The target is the divalent-cation tolerance protein CutA from the Bacteroidota/Chlorobiota group.

Target sequence: MGTEFILVLTTIEKYLNAVQIAKVLIAEKLAACCTILQNATSFYEWQGALEDRKENVLLIKTTKVKFEALRNRIVELHTDKVPEIISVKIDDGLKEYLSWVEATTM

Starting antibody Fv, numbered sequentially along each chain: VH: QVQLKQSGPGLVAPSQSLSITCTVSGFSLTFYGVSWVRQPPGKGLEWLGVIEFDGSTDYNSALKSRLTISKDNSKSQVFLKMNSLQSEDTARYYCASSLGLYTYMAYWGQGTSVTVSA VL: DVLMTQSPLSLPVSLGDQASISCRSSQSLARPREATFLEWYLQKPGQSPKLLIYKASNRFSGVPNRFSGSGSGTDFTLKISRVEAEDLGVYYCFQSLDYPATFGGGTKLEIK

Predicted complex (target, then binder):
Amino acid sequence: MGTEFILVLTTIEKYLNAVQIAKVLIAEKLAACCTILQNATSFYEWQGALEDRKENVLLIKTTKVKFEALRNRIVELHTDKVPEIISVKIDDGLKEYLSWVEATTM
Amino acid sequence: QVQLKQSGPGLVAPSQSLSITCTVSGFSLTFYGVSWVRQPPGKGLEWLGVIEFDGSTDYNSALKSRLTISKDNSKSQVFLKMNSLQSEDTARYYCASSLGLYTYMAYWGQGTSVTVSA
Amino acid sequence: DVLMTQSPLSLPVSLGDQASISCRSSQSLARPREATFLEWYLQKPGQSPKLLIYKASNRFSGVPNRFSGSGSGTDFTLKISRVEAEDLGVYYCFQSLDYPATFGGGTKLEIK
């Protein structure tokens, strides 16, 4: 059991930028898989006003040891001033899939 | 190491076409875009356009009708073509790219000096 | 198109001085939640331009911390806390928020 697996979420307005982030993270072995969910709508307060924005949600599968590098790389590629970049621990999964995630991000 | 190397003619007759090739190494054109910028002698920088990683393009409004940017991902080459050259098109032409957002130009080619004269 | 206006056009300094260069955009570069796509480039004599600052205030890799960018909306400033000989050249601001992306007219930093 040495490897801790995580799901990282980030949201971004433009699909082109979501695709670029996904491709770069995979190519640089910072993530094993990135899934893009389109047509989300976020609601939030910004500078005193209620705002909303259409967004793309990236679901990123990787390991805990990669998080700092992955986060820094997303910040470089992201268009938001303060981008949403959060992680959730993967409690359990298909062992072959998780082994693939570890191997792919080495 | 990231490199952009440019080739193309130095002297062009009026009304003819300019073609410059930018050959990139150290990164993939399928991940990052390339921008083109020119600088007339003794003057400032002028953005010409960009080709994005997915092949989509945007151009300087004043030059759009004469300007085409294209690429060949497998050869790591980006092409600038400009038609109907005039004397005011005399400039040093640069290609540039980023390893982040396509909006900034972190790495620059050496530039191609182009003179338009009769 | 967004017009970028720089001042001063020429900035004579002594080595060790602080220098401050202004850039103003014809339209606000601020959008809710978005980073400000405002950049600073230095072009030394006979060289290709080099990126100094991106997203208004972030130093690019290898850029000394004596360079700092600030500002928002329509008004932006590049500061050099202690000018060195290698800092001489022409500085350009650049916006890439809306295509076509546009440069400022340039500011020449030169010795008094």

All structures and binding effects described here are computed predictions, not experimental findings.

Following heavy-chain Phe31Trp/Gly100Val/Leu101Phe, the binder is predicted to bind far less tightly than the starting design, which serves as the first reference. Originally, Phe31 in CDR-H1 rests against target Lys23 and Ala27, while Gly100 and Leu101 in CDR-H3 only graze the surface. The mutant cannot be placed reliably on the target. Every substitution adds bulk, so crowding is plausible, but none can be singled out.

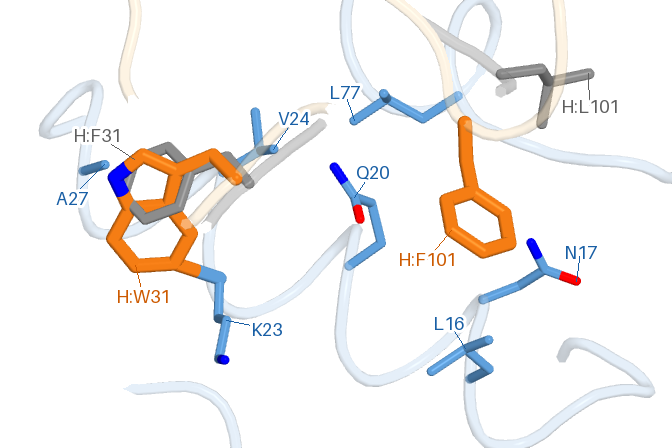
Heavy-chain Phe31Trp and Leu101Phe near target Asn17, Gln20, Lys23 and Ala27, with old side chains gray, new ones orange and target residues blue. Only one of the repeated predictions is pictured each time, with dashes for its possible hydrogen bonds; the text counts only contacts that most of the models share.

Light-chain Arg59Leu has essentially no effect on predicted binding. Neither side chain at this CDR-L2 position makes a lasting contact with the target, which probably explains why the charge is dispensable.

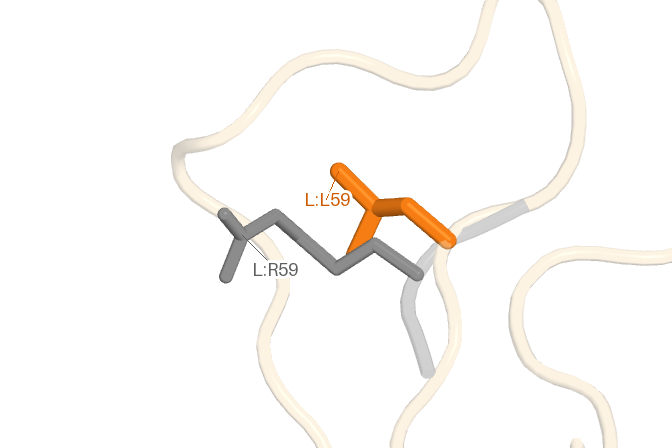
Light-chain Arg59Leu, with no target residue close enough to be drawn.

Carrying heavy-chain Phe53Tyr/Leu99Gly and light-chain Phe37Ile, the binder is expected to bind worse than the reference. Tyr53 in CDR-H2 preserves the ring's contacts with target Leu16, Val19 and Gln20 and adds a hydrogen bond to the Leu16 backbone. However, Ile37 in CDR-L1 loses the contact that phenylalanine made with target Thr79, and Gly99 may loosen CDR-H3. Either could outweigh the new bond.

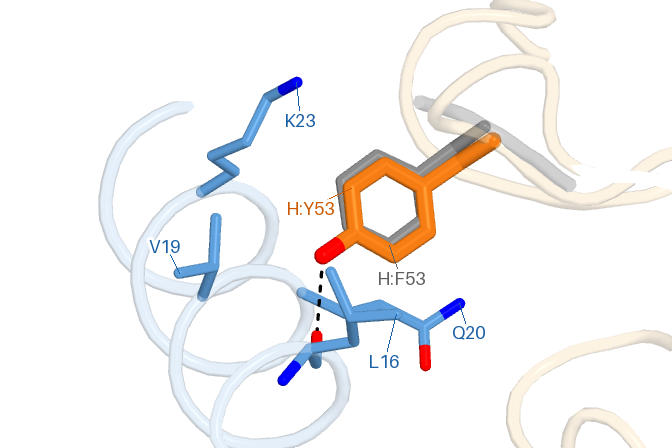
Heavy-chain Phe53Tyr beside target Leu16, Val19, Gln20 and Lys23.

With the reference as the baseline, heavy-chain Leu99His combined with light-chain Arg33Ala lowers predicted affinity. Arg33 in CDR-L1 lies against target Tyr44, Trp46 and Arg53 and forms salt bridges with Glu55 and Asp80. Aromatic and acidic neighbours suit arginine's flat, charged tip, even with another arginine nearby. Alanine retains only the backbone hydrogen bond to target Lys81. This loss is the likelier cause, since heavy-chain position 99 hardly reaches the target with either residue, though the mutations are not separated.

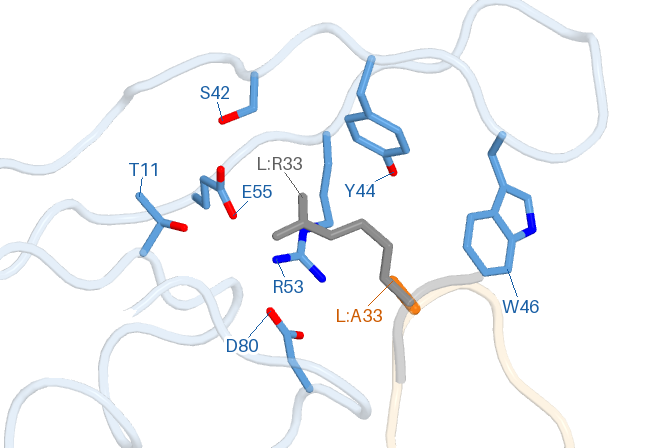
Light-chain Arg33Ala among target Tyr44, Trp46, Arg53, Glu55 and Asp80.

Following heavy-chain Asp54Leu and light-chain Pro32Glu, the binder is predicted to hold the target less tightly. Leu54 touches target Leu16, as aspartate already did. Glu32 replaces a proline at the edge of the interface and hydrogen-bonds to target Tyr44, but it also presses against the like-charged Glu51. Repulsion, or the loss of proline's rigidity, may cost more than the bond provides.

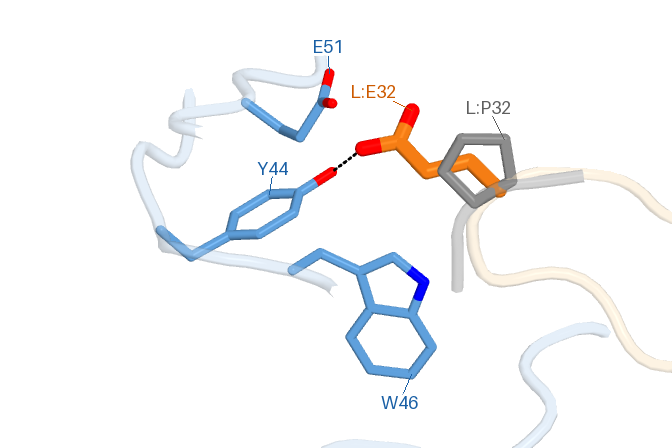
Light-chain Pro32Glu near target Tyr44, Trp46 and Glu51.

Heavy-chain Leu101Asn with light-chain Ala35Asp leaves predicted binding about unchanged. Asn101 is as peripheral as the leucine was. Asp35 keeps the backbone hydrogen bond to target Thr79 and adds contact with Lys81, and heavy-chain Glu52 reaches target Leu16. Meanwhile, light-chain Lys55 loses its hydrogen bonds to the backbone of target Val75 and His78, so gains and losses may cancel.

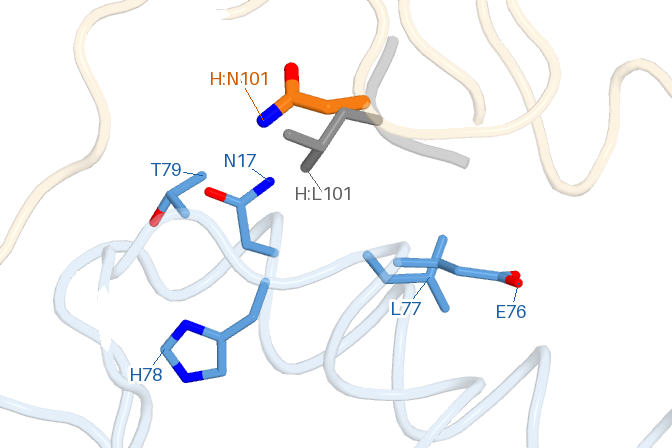
Heavy-chain Leu101Asn near target Asn17, Glu76 and Thr79.

Carrying heavy-chain Phe53Tyr and light-chain Glu34Thr, the binder is modelled to bind much like the reference. Tyr53 again bonds to the backbone of target Leu16, Thr34 removes a negative charge near target Glu13, and light-chain Pro32 settles against target Trp46. These apparently favorable changes bring no net gain. The result also suggests that the tyrosine was not the main liability when combined with heavy-chain Leu99Gly and light-chain Phe37Ile.

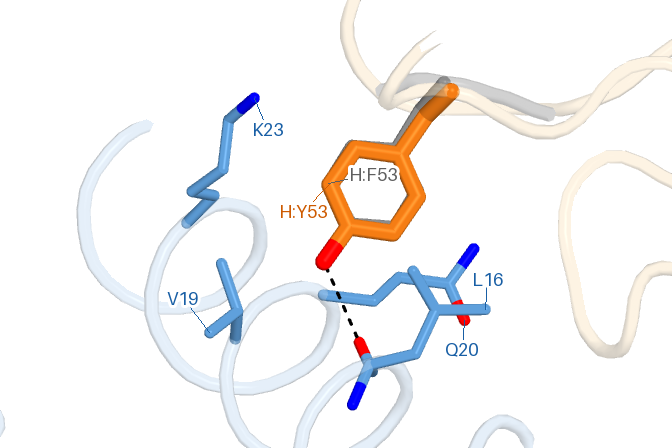
Heavy-chain Phe53Tyr alongside target Leu16, Val19, Gln20 and Lys23.

Relative to the reference, heavy-chain Leu101Tyr with light-chain Pro32Gly/Ala35Leu keeps predicted affinity near baseline. Tyr101 lies against target Leu16 and Asn17, and its backbone bonds to Gln20. Gly32 forms a backbone hydrogen bond with target Lys81, while Leu35 covers Thr79, Asp80 and Lys81. In exchange, light-chain Arg33 loses contact with target Arg53, and light-chain Lys55 its bond to target His78. Additional contact evidently need not improve a design.

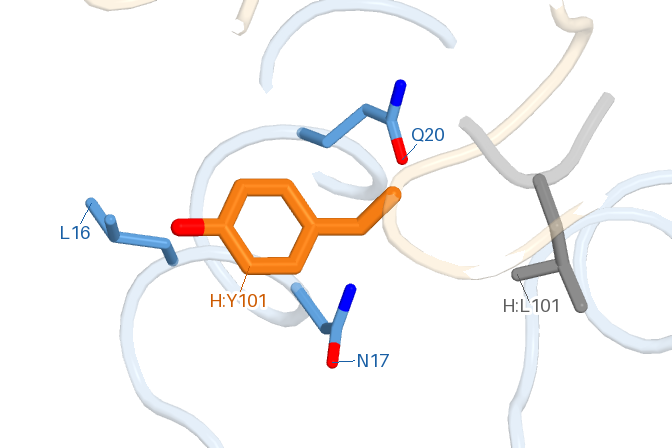
Heavy-chain Leu101Tyr near target Leu16, Asn17 and Gln20, with the old binder laid onto the new pose.

Following heavy-chain Phe53Gly and light-chain Glu34Ser/Ala35Lys, the binder is expected to bind far less tightly. No dependable binding arrangement emerges. Glycine removes the ring that covered target Leu16, Val19 and Gln20, and Lys35 could bring a positive charge near target Lys81. The missing ring is a reasonable suspect, because light-chain positions 34 and 35 have tolerated other substitutions.

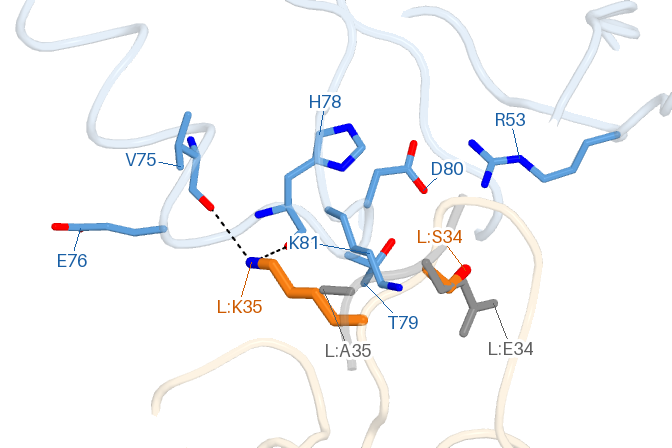
Light-chain Ala35Lys and Glu34Ser near target Thr79, Asp80 and Lys81.

Heavy-chain Phe31Leu improves predicted binding, and this mutant becomes the reference. Leucine keeps the backbone hydrogen bond to target Gln20 and the contact with Lys23, while shifting from Ala27 toward Val24. A smaller, branched hydrophobic side chain appears to fit this helical face better than a ring. The gain, attributable here to a single mutation, comes despite the loss of a backbone hydrogen bond from heavy-chain Thr30 to target Lys23.

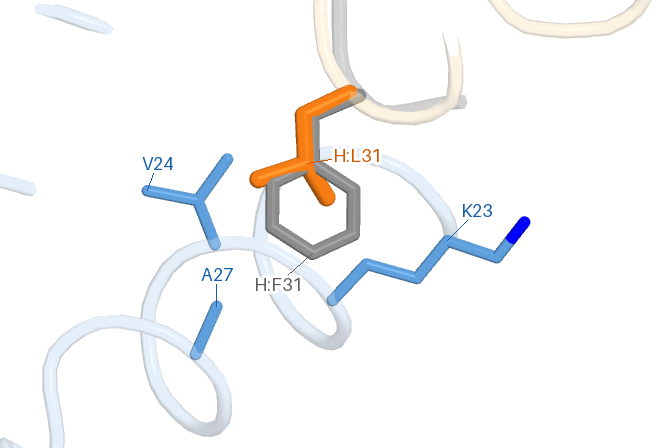
Heavy-chain Phe31Leu beside target Lys23, Val24 and Ala27.

Carrying heavy-chain Tyr32Met and light-chain Phe37Lys, the binder is predicted to bind far worse than the reference. Tyr32 sits against target Val24 and hydrogen-bonds to Arg73, whereas methionine merely brushes Gln20. Lys37 similarly gives up most of the contact with target Thr79. CDR-H3 also shifts, with heavy-chain Leu99 losing its backbone bond to target Arg73. Flexible side chains seem poor substitutes for these rings, although their separate costs are unknown.

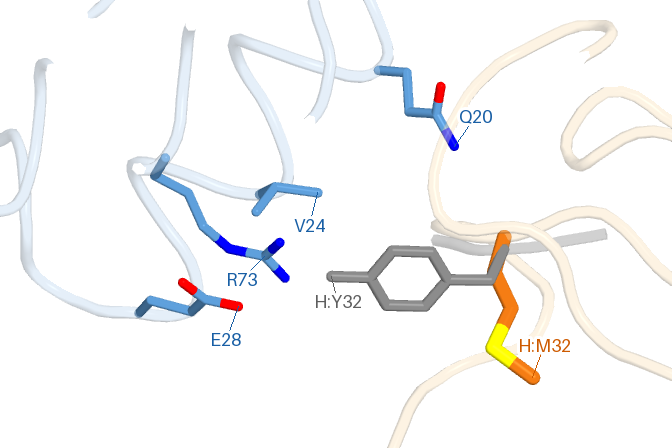
Heavy-chain Tyr32Met near target Gln20, Val24 and Arg73.

Against the reference, heavy-chain Tyr32Phe alone holds computed affinity at about baseline. Phenylalanine cannot form the hydrogen bond to target Arg73, but it rests against both that residue and Val24. The ring therefore seems to matter more than its hydroxyl.

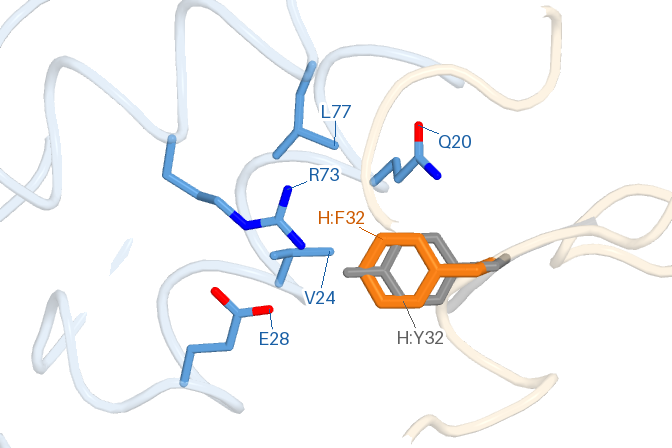
Heavy-chain Tyr32Phe near target Val24, Glu28 and Arg73.

Following heavy-chain Tyr32Phe/Leu99Ile/Ala106Gln, the binder is predicted to bind more tightly, and all three mutations pass into the new reference. Phe32 stays against target Val24, Ile99 preserves the backbone bond to Arg73, and Gln106, like the alanine, has no persistent target contact. The contacts do not explain the gain. Since Tyr32Phe alone was neutral, the CDR-H3 mutations probably contribute, perhaps by shaping the loop.

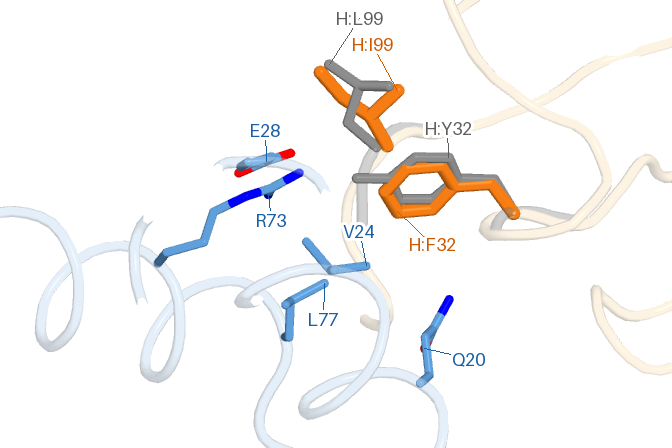
Heavy-chain Tyr32Phe and Leu99Ile near target Val24, Arg73 and Leu77.

Heavy-chain Tyr104Met with light-chain Glu34Arg strengthens predicted binding, and both are carried forward in the reference. Position 104 in CDR-H3 stays clear of the target before and after. Arg34 removes the like-charge pairing with target Glu13 but introduces another with Lys14. Nearby, heavy-chain Tyr102 gains contact with target Asn17 and Thr79, and light-chain Pro32 moves from target Glu51 to Trp46. The benefit may thus be indirect, especially as removing the same glutamate in the Glu34Thr mutant brought no net gain.

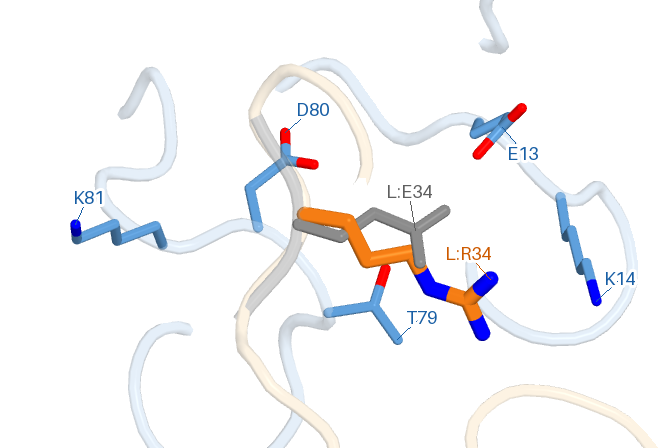
Light-chain Glu34Arg near target Glu13, Lys14, Thr79 and Asp80.

Carrying heavy-chain Thr30Gly, the binder is expected to bind like the reference. Both residues only skim target Lys23, so the side chain appears to contribute little. Elsewhere, light-chain Arg34 gains contact with target Thr79, while heavy-chain Glu52 loses contact with target Leu16.

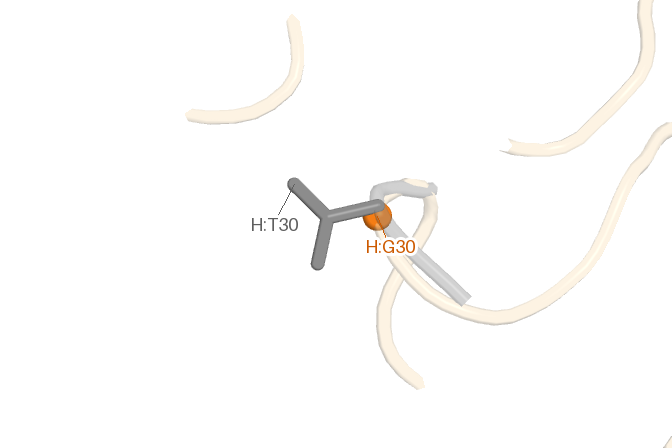
Heavy-chain Thr30Gly, with no target residue near enough to be shown.

With the reference as the baseline, heavy-chain Leu31Phe/Phe53Tyr/Ser56Asn lowers predicted affinity sharply. Phe31 touches the same target residues as leucine now does, namely Lys23, Val24 and Ala27. Tyr53 bonds to the target Leu16 backbone but loses phenylalanine's contact with Lys23, and Asn56 remains marginal. Heavy-chain Thr30 regains its bond to target Lys23, while Glu52 leaves target Leu16. Reversing the beneficial Phe31Leu probably contributes, but these modest contact changes do not account for so large a drop.

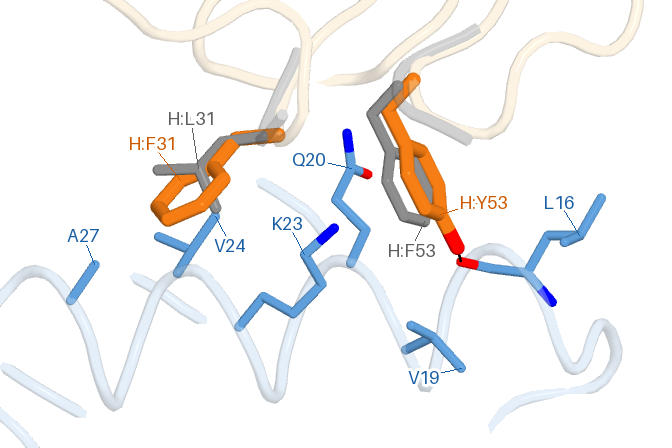
Heavy-chain Phe53Tyr and Leu31Phe along target Leu16, Gln20, Lys23, Val24 and Ala27.

The best design overall carries heavy-chain Phe31Leu/Tyr32Phe/Leu99Ile/Tyr104Met/Ala106Gln and light-chain Glu34Arg. It has a confidently modelled interface and is predicted to bind far better than the starting design.

Final sequence: VH: QVQLKQSGPGLVAPSQSLSITCTVSGFSLTLFGVSWVRQPPGKGLEWLGVIEFDGSTDYNSALKSRLTISKDNSKSQVFLKMNSLQSEDTARYYCASSIGLYTMMQYWGQGTSVTVSA VL: DVLMTQSPLSLPVSLGDQASISCRSSQSLARPRRATFLEWYLQKPGQSPKLLIYKASNRFSGVPNRFSGSGSGTDFTLKISRVEAEDLGVYYCFQSLDYPATFGGGTKLEIK

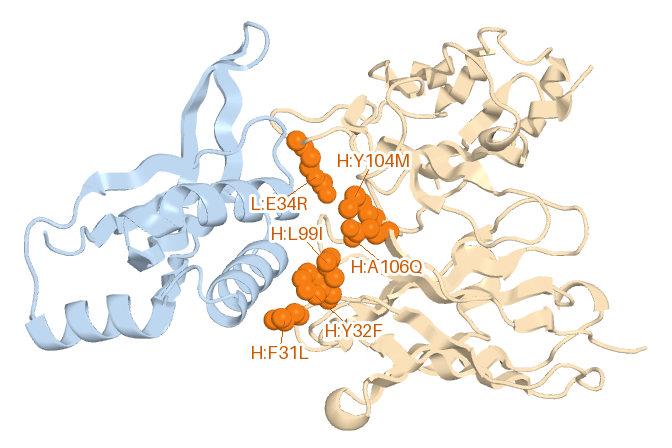
The whole final complex, with the target pale blue, the binder pale orange and side chains that differ from the start as orange spheres.

For this target, the predictions favor hydrophobic heavy-chain side chains along the helical face from Leu16 to Ala27: leucine at position 31, an aromatic ring at 32 against target Val24, and phenylalanine at 53 over target Leu16, Val19 and Gln20. On the light chain they favor Arg33, which engages target Tyr44, Trp46, Glu55 and Asp80, and Phe37 against target Thr79. Backbone hydrogen bonds from light-chain positions 33 and 35 and heavy-chain positions 31 and 99 support these contacts. Heavy-chain Ile99, Met104 and Gln106 and light-chain Arg34 are favored only as parts of the combinations tested.

The predictions argue against enlarging several heavy-chain interface residues at once, removing the contacting rings, truncating light-chain Arg33, or placing an acid beside target Glu51, although each warning comes from mutants with several changes. An extra hydrogen bond is not in itself a reason to expect tighter binding.